User: The target is a CRO repressor-like DNA-binding protein from Clostridium.

Target sequence: MREKRCLTPLGITCKKMMVEKSISQAELAKRVGTSSKYLDLIFHGDRTGKKYILRIIRELGIDSENIKENYSL

Starting nanobody, numbered sequentially: QVQLVETGGGLVQPGGSLRLSCTASGFTFSSAYLTWYRQAPGKQRELVAVIFPGGGDTNYTDSVRGRFTISRDNTKNMVYLQMNSLKPEDTAVYYCNVLFSTSWGQGTQVTVSS

Predicted complex (target, then binder):
């Protein structure tokens, strides 16, 4: 009847990086300039997140040489 | 293993154009977020552009918005960066990648100089 929302590959990877960096979703939302609820929509594929994607990448340190593993989507 | 090969760099005058190409392998290309980065001498590598899977939504850092266009060809596993109205500050080694990958190609040098 009701569909359970699943994280997209982007959402899964972002959640993993948040854990590794000890950044809560509320804190990420603050740094990126949006709400925790809107980040949830992005991570579950309900919104593309086009406006925020570069800031999310930067805040999660994706362009850092220090990432231990490849997290290809 | 992710593998990336960038081509198309060169020497160009201010106001000129270049088109960079990137051949990618080692991942499911059509479902990937693809990126271009650049690294100027003495600076950290910076994200320039991203293209989404599916409908191909894009975004750019402010310094290149309106001048650079990222695009993709899923049938050839290619990602492109069309660079117009080039400025000396665009001089850098340009790298493509897939989002969250830490594997990097050799990059391609772009030099904008009169």

Reply: The structures and binding effects discussed here are all computed, not measured.

User: The first trial is Y33G/L99V/F100I. The binder's Tyr33 in CDR1 touches target Leu10. In CDR3, Leu99 meets target Ile57, and Phe100 meets target Leu10, Thr13, Ile62 and Leu73. What's this likely to do to binding?

Reply: Likely diminish it greatly, with no reliable pose. All three side chains shrink, which probably leaves hydrophobic surface uncovered.

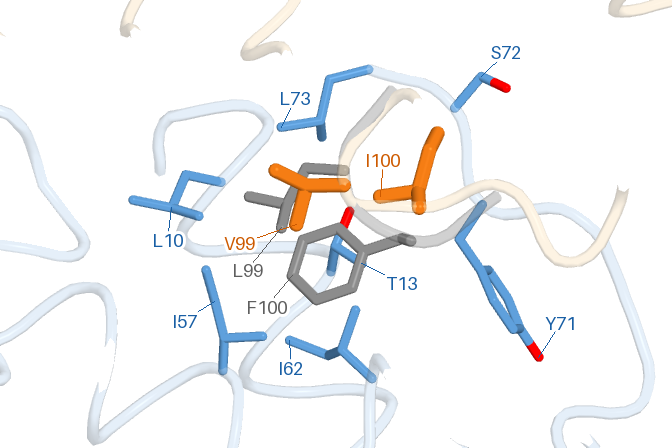
F100I and L99V laid onto the earlier pose near target Leu10, Ile57 and Ile62, with old side chains gray, new ones orange and target residues blue. These views use one predicted model apiece and draw its polar contacts as dashes; the description keeps to bonds found in a majority of the models.

User: Does S31E/F100Y/S101V make the binder stick better? Besides changing Phe100, it replaces Ser31, which has no stable contact, and Ser101, which grazes target Ser72.

Reply: No, predicted binding is worse, and the pose is uncertain. Tyrosine's hydroxyl may suit Phe100's greasy surroundings poorly, though the other mutations could contribute.

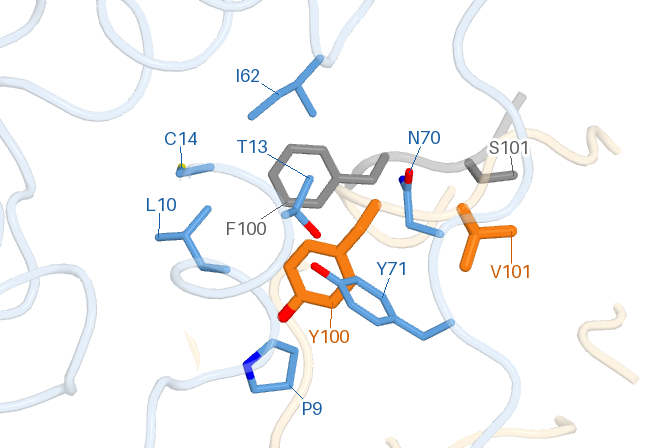
F100Y and S101V near target Leu10, Thr13 and Ile62.

User: In F27Y/F100R/T102S, the binder's Phe27 starts without a lasting contact, while Thr102 rests on target Ile67. Does this leave binding intact?

Reply: No, it is predicted to impair binding severely, leaving no dependable pose. Putting a charge in place of Phe100's ring is a plausible cause.

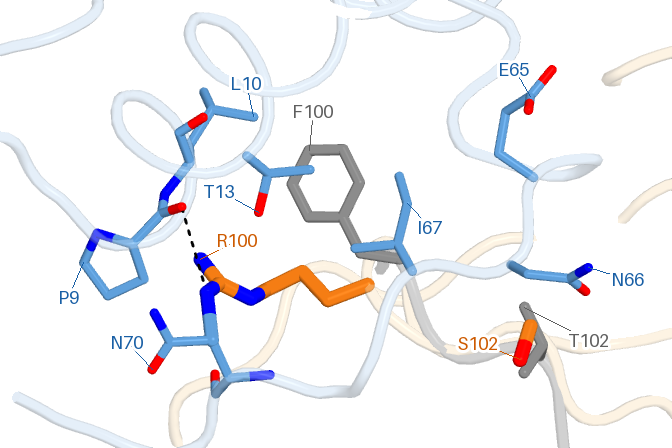
F100R and T102S near target Leu10, Thr13 and Ile67.

User: Y33R/N59E/T102V includes CDR2's Asn59, which hydrogen-bonds to the target's Lys50 backbone and touches its Leu54. Is complex formation favoured or disfavoured?

Reply: Strongly disfavoured in the prediction, and the placement is unclear. Glutamate lacks asparagine's hydrogen-bond donor, and arginine may be a poor partner for target Leu10.

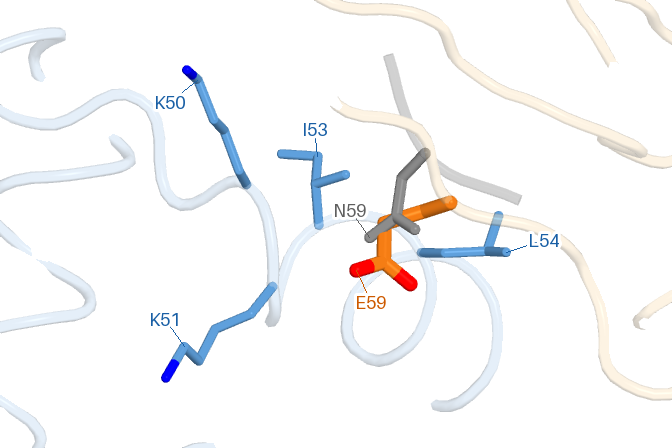
N59E near target Lys50, Lys51 and Leu54.

User: D57H/N59W/T102S also changes CDR2's Asp57, which lies against target Lys50. What's it likely to do?

Reply: Likely weaken binding sharply, with no settled pose. It removes an acid beside a lysine and replaces Asn59's small amide with a bulky ring; either could hurt.

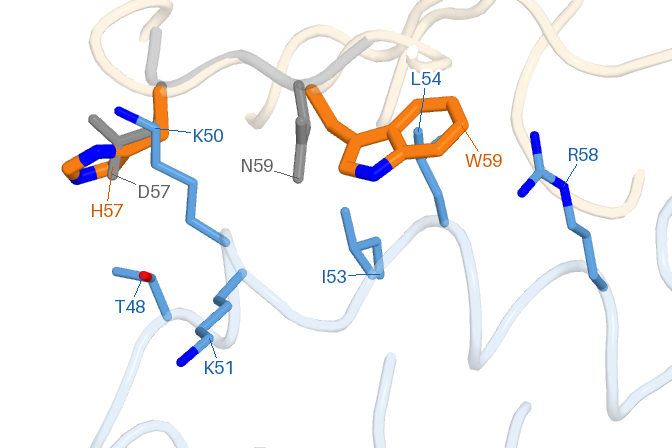
N59W and D57H laid onto the earlier pose near target Lys50, Ile53 and Leu54.

User: Does Y33R/N59Y/S101G improve binding? It replaces the binder's contacts with target Leu10, Lys50, Leu54 and Ser72.

Reply: No, predicted binding is much worse, and no trustworthy pose emerges. Losing Asn59's backbone hydrogen bond may again matter, but Arg33 also recurs.

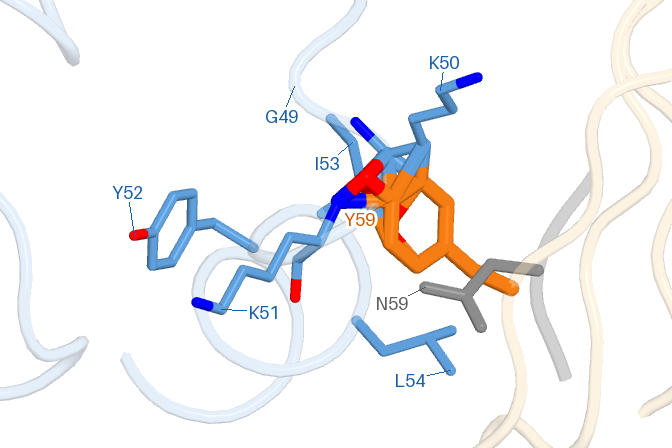
N59Y near target Lys50, Ile53 and Leu54.

User: In S31D/Y33R/S103M, only Tyr33 has a steady partner, target Leu10. Does binding stay intact?

Reply: No, it is expected to suffer badly, and the pose is unresolved. Asn59 is retained here, strengthening the suspicion that arginine is unwelcome at binder position 33.

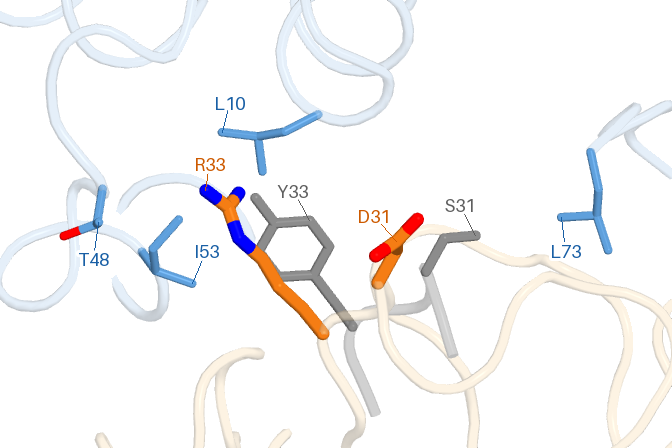
Y33R and S31D near target Leu10, Thr48 and Ile53.

User: F52Y/L99I/T102S changes CDR2's Phe52, which sits against target Thr48, Lys50 and Ile53, plus the residues touching target Ile57 and Ile67. Is the complex favoured or disfavoured?

Reply: Favoured, by prediction, so this becomes the incumbent. Tyr52 keeps the ring's contacts and adds hydrogen bonds to the target backbone at Thr48, Gly49 and Lys50. Ile99 still meets target Ile57, while Ser102 only brushes target Ile62. The added bonds may help, but no mutation is isolated.

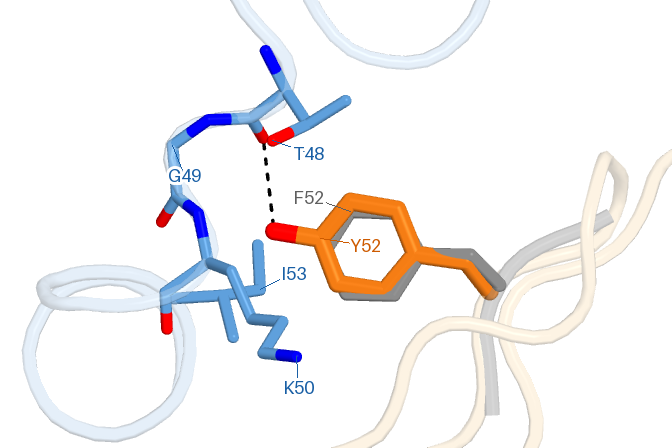
F52Y near target Thr48, Gly49, Lys50 and Ile53.

User: Next is S31I/Y33H/L34M, all in CDR1. Tyr33 touches target Leu10, and the other two have no persistent contact. What's the likely effect?

Reply: Likely a large enhancement, making this the incumbent. The pose shifts: Ile31 reaches target Pro9, His33 touches target Leu10 and Ile53, and Met34 makes no steady contact. A new hydrophobic contact and a smaller ring plausibly let the loop seat better.

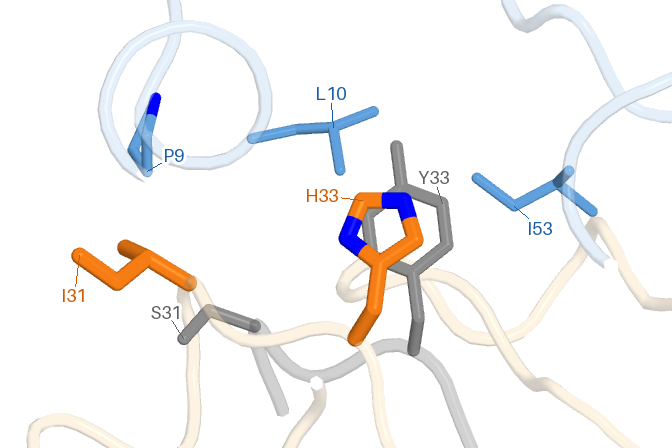
Y33H and S31I near target Pro9, Leu10 and Ile53.

User: Does Y52Q/F100M/S102T tighten binding? Tyr52 now bonds to the target's Thr48 and Lys50 backbone, Phe100 nestles among target Thr13, Cys14, Met17, Ile57 and Leu60, and Ser102 skims target Ile62.

Reply: No, modelled binding is far weaker, without a credible pose. Two rings become flexible chains, which probably fill their sites less well.

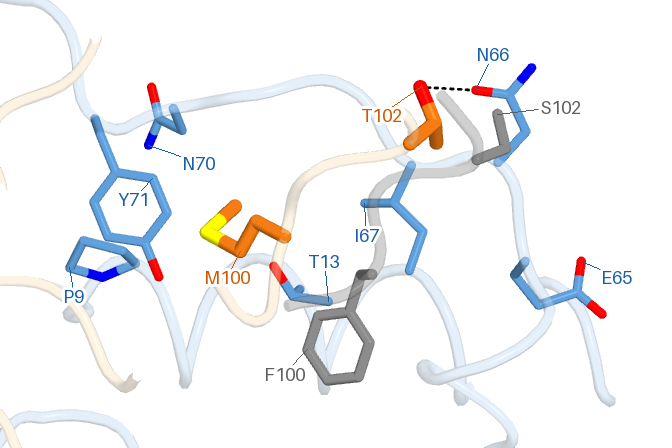
F100M and S102T near target Thr13, Ile67 and Tyr71.

User: I31V/Y52F/D57N alters Ile31 on target Pro9, the hydrogen-bonding Tyr52, and Asp57, now salt-bridged to target Lys50. Does it leave binding intact?

Reply: Yes, essentially untouched in the prediction, and the incumbent stays. All three keep their packing, although Tyr52's hydrogen bonds and the salt bridge disappear. That suggests shape matters more here than those polar interactions.

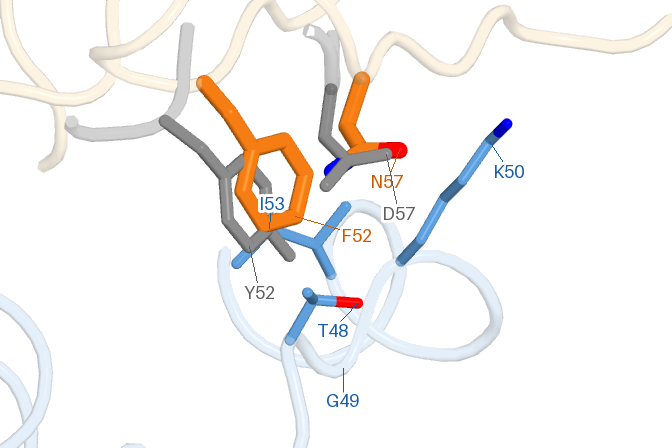
Y52F and D57N near target Thr48, Lys50 and Ile53.

User: H33P/V50D/S102A replaces His33, on target Leu10 and Ile53, CDR2's Val50, on target Ile53, Leu54 and Ile57, and the lightly engaged Ser102. Is complex formation favoured?

Reply: It is predicted to be heavily disfavoured, with the pose in doubt. Burying aspartate against three aliphatic side chains should be costly, and proline may distort CDR1.

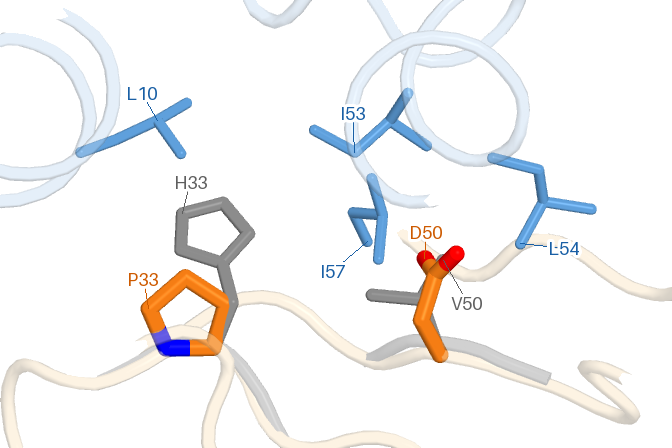
V50D and H33P laid onto the earlier pose near target Leu10, Ile53, Leu54 and Ile57.

User: What's T35I/N59I/S101F likely to do? The binder's Thr35 grazes target Ile57, Asn59 bonds to the target's Lys50 backbone, and Ser101 grazes target Ile62.

Reply: Likely diminish binding greatly. Ile35 still only grazes, Ile59 touches target Lys50, Ile53 and Leu54, Phe101 reaches target Ile67 and Lys68, and Phe100 gains target Ile67. However, Asn59's hydrogen bond goes, and Val50 loses all three hydrophobic partners. Those losses apparently outweigh the added packing.

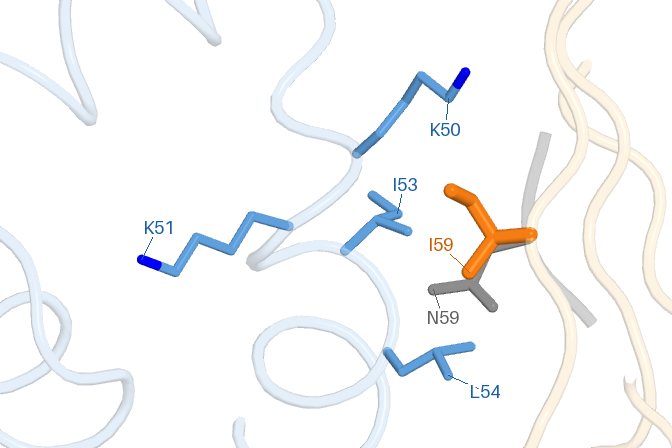
N59I near target Lys50, Ile53 and Leu54.

User: Does Y52E/T58Y/I99W make the binder stick better? Tyr52 covers target Thr48, Lys50 and Ile53, Thr58 just reaches target Lys50, and Ile99 touches target Ile57.

Reply: No, predicted binding falls steeply, and no pose is convincing. Glutamate gives up the ring's packing, while tryptophan may be too large beside target Ile57.

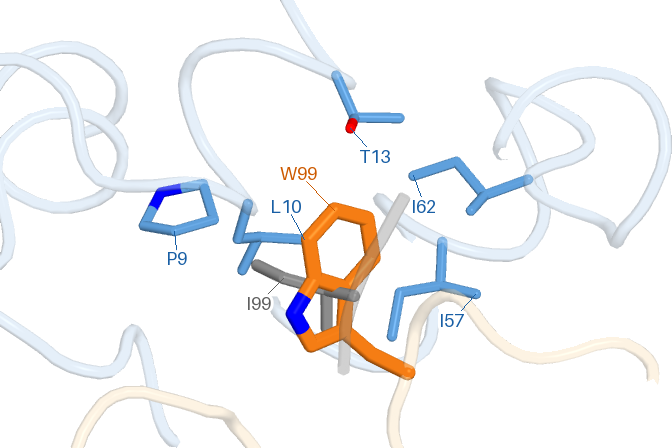
I99W near target Leu10, Thr13 and Ile57.

User: T28K/G56R/V98F changes one residue in each CDR, none with a steady target contact. Does binding remain intact?

Reply: Yes, and it is predicted to improve, giving a new incumbent. Lys28 lies along target Tyr71, Ser72 and Leu73, forming a backbone-to-backbone hydrogen bond with Tyr71. Phe98 also meets that tyrosine, while Arg56 has no stable partner. Phe100 gains target Ile67, and Ser103 hydrogen-bonds to target Lys68. Engaging the target's C-terminal tail probably explains the gain.

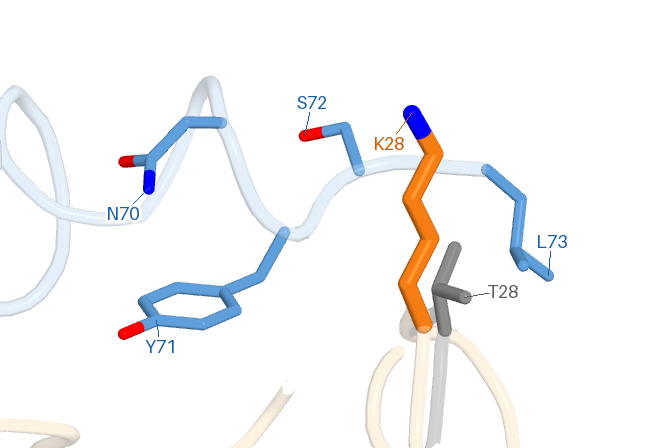
T28K near target Tyr71, Ser72 and Leu73, with the old binder laid onto the new pose.

User: Y52F/D57G/F100L alters both Tyr52 and Asp57 beside target Lys50. It also replaces Phe100, which sits in its hydrophobic site and shares a backbone hydrogen bond with target Asp63. Is the complex favoured or disfavoured?

Reply: Markedly disfavoured in the model, with no reliable placement. Y52F was tolerated earlier alongside other mutations, so suspicion falls on leucine underfilling the site or glycine losing Asp57's packing.

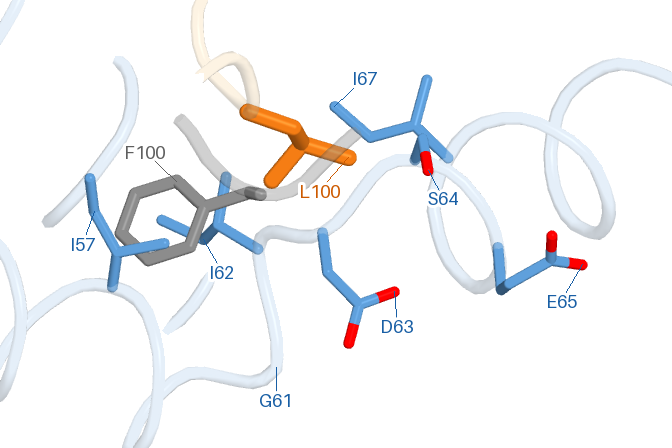
F100L near target Ile57, Ile62, Asp63 and Ile67.

User: What's K28T/D57S/F98V likely to do? Lys28 and Phe98 both contact target Tyr71, and Asp57 pairs with target Lys50.

Reply: Likely diminish binding greatly. Thr28 and Val98 make no lasting contact, and Ser57 hardly reaches target Lys50. The hydrogen bonds from Phe100 to target Asp63 and from Ser103 to target Lys68 vanish too. This supports the tail's importance, though D57S may share responsibility.

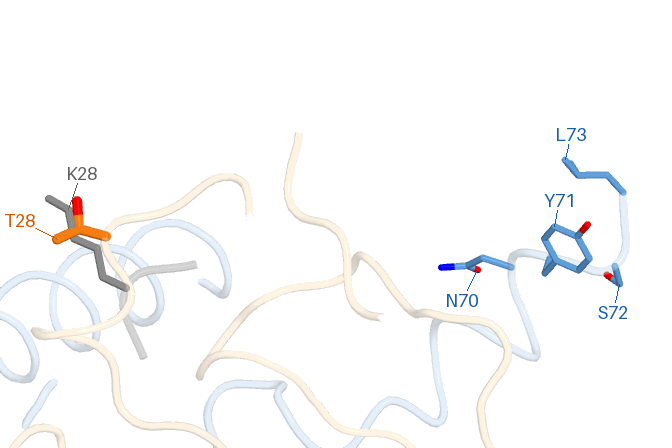
K28T near target Tyr71, Ser72 and Leu73.

User: Which design is best overall, and what does this target want?

Reply: The best carries T28K/S31I/Y33H/L34M/F52Y/G56R/V98F/L99I/T102S. It has a confidently modelled interface and is predicted to bind far better than the starting nanobody.

Final sequence: QVQLVETGGGLVQPGGSLRLSCTASGFKFSIAHMTWYRQAPGKQRELVAVIYPGGRDTNYTDSVRGRFTISRDNTKNMVYLQMNSLKPEDTAVYYCNFIFSSSWGQGTQVTVSS

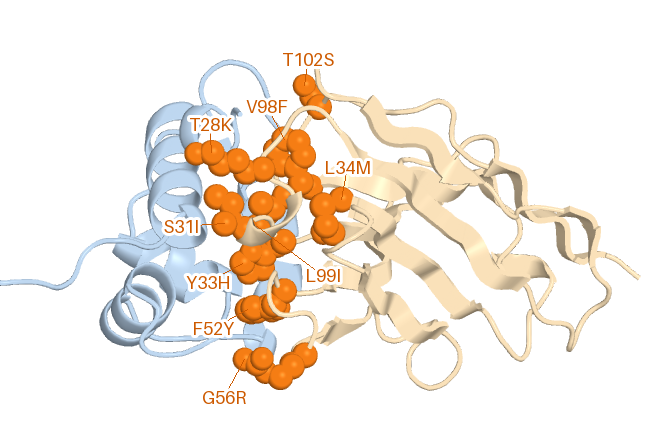
The final complex, with the target pale blue, the binder pale orange and side chains that differ from the start as orange spheres.

Because mutations came in groups, individual preferences are inferences. The predictions favor a hydrophobic centre: binder Phe100 against target Thr13, Cys14, Met17, Ile57, Leu60 and Ile67, with aliphatic binder residues at 47, 50 and 99 covering target Leu54 and Ile57.

Around target Lys50, they favor an aromatic ring at binder position 52, the backbone-bonding Asn59, and aspartate or asparagine at 57. Near target Pro9 and Leu10, they favor isoleucine or valine at binder position 31 and histidine at 33. Binder Lys28 and Phe98 extend the interface to target Tyr71.

They argue against replacing the binder's Phe100 or Asn59, losing the ring at 52, placing arginine, glycine or proline at 33, burying charge at 50, or adding bulk that displaces the central hydrophobic contacts.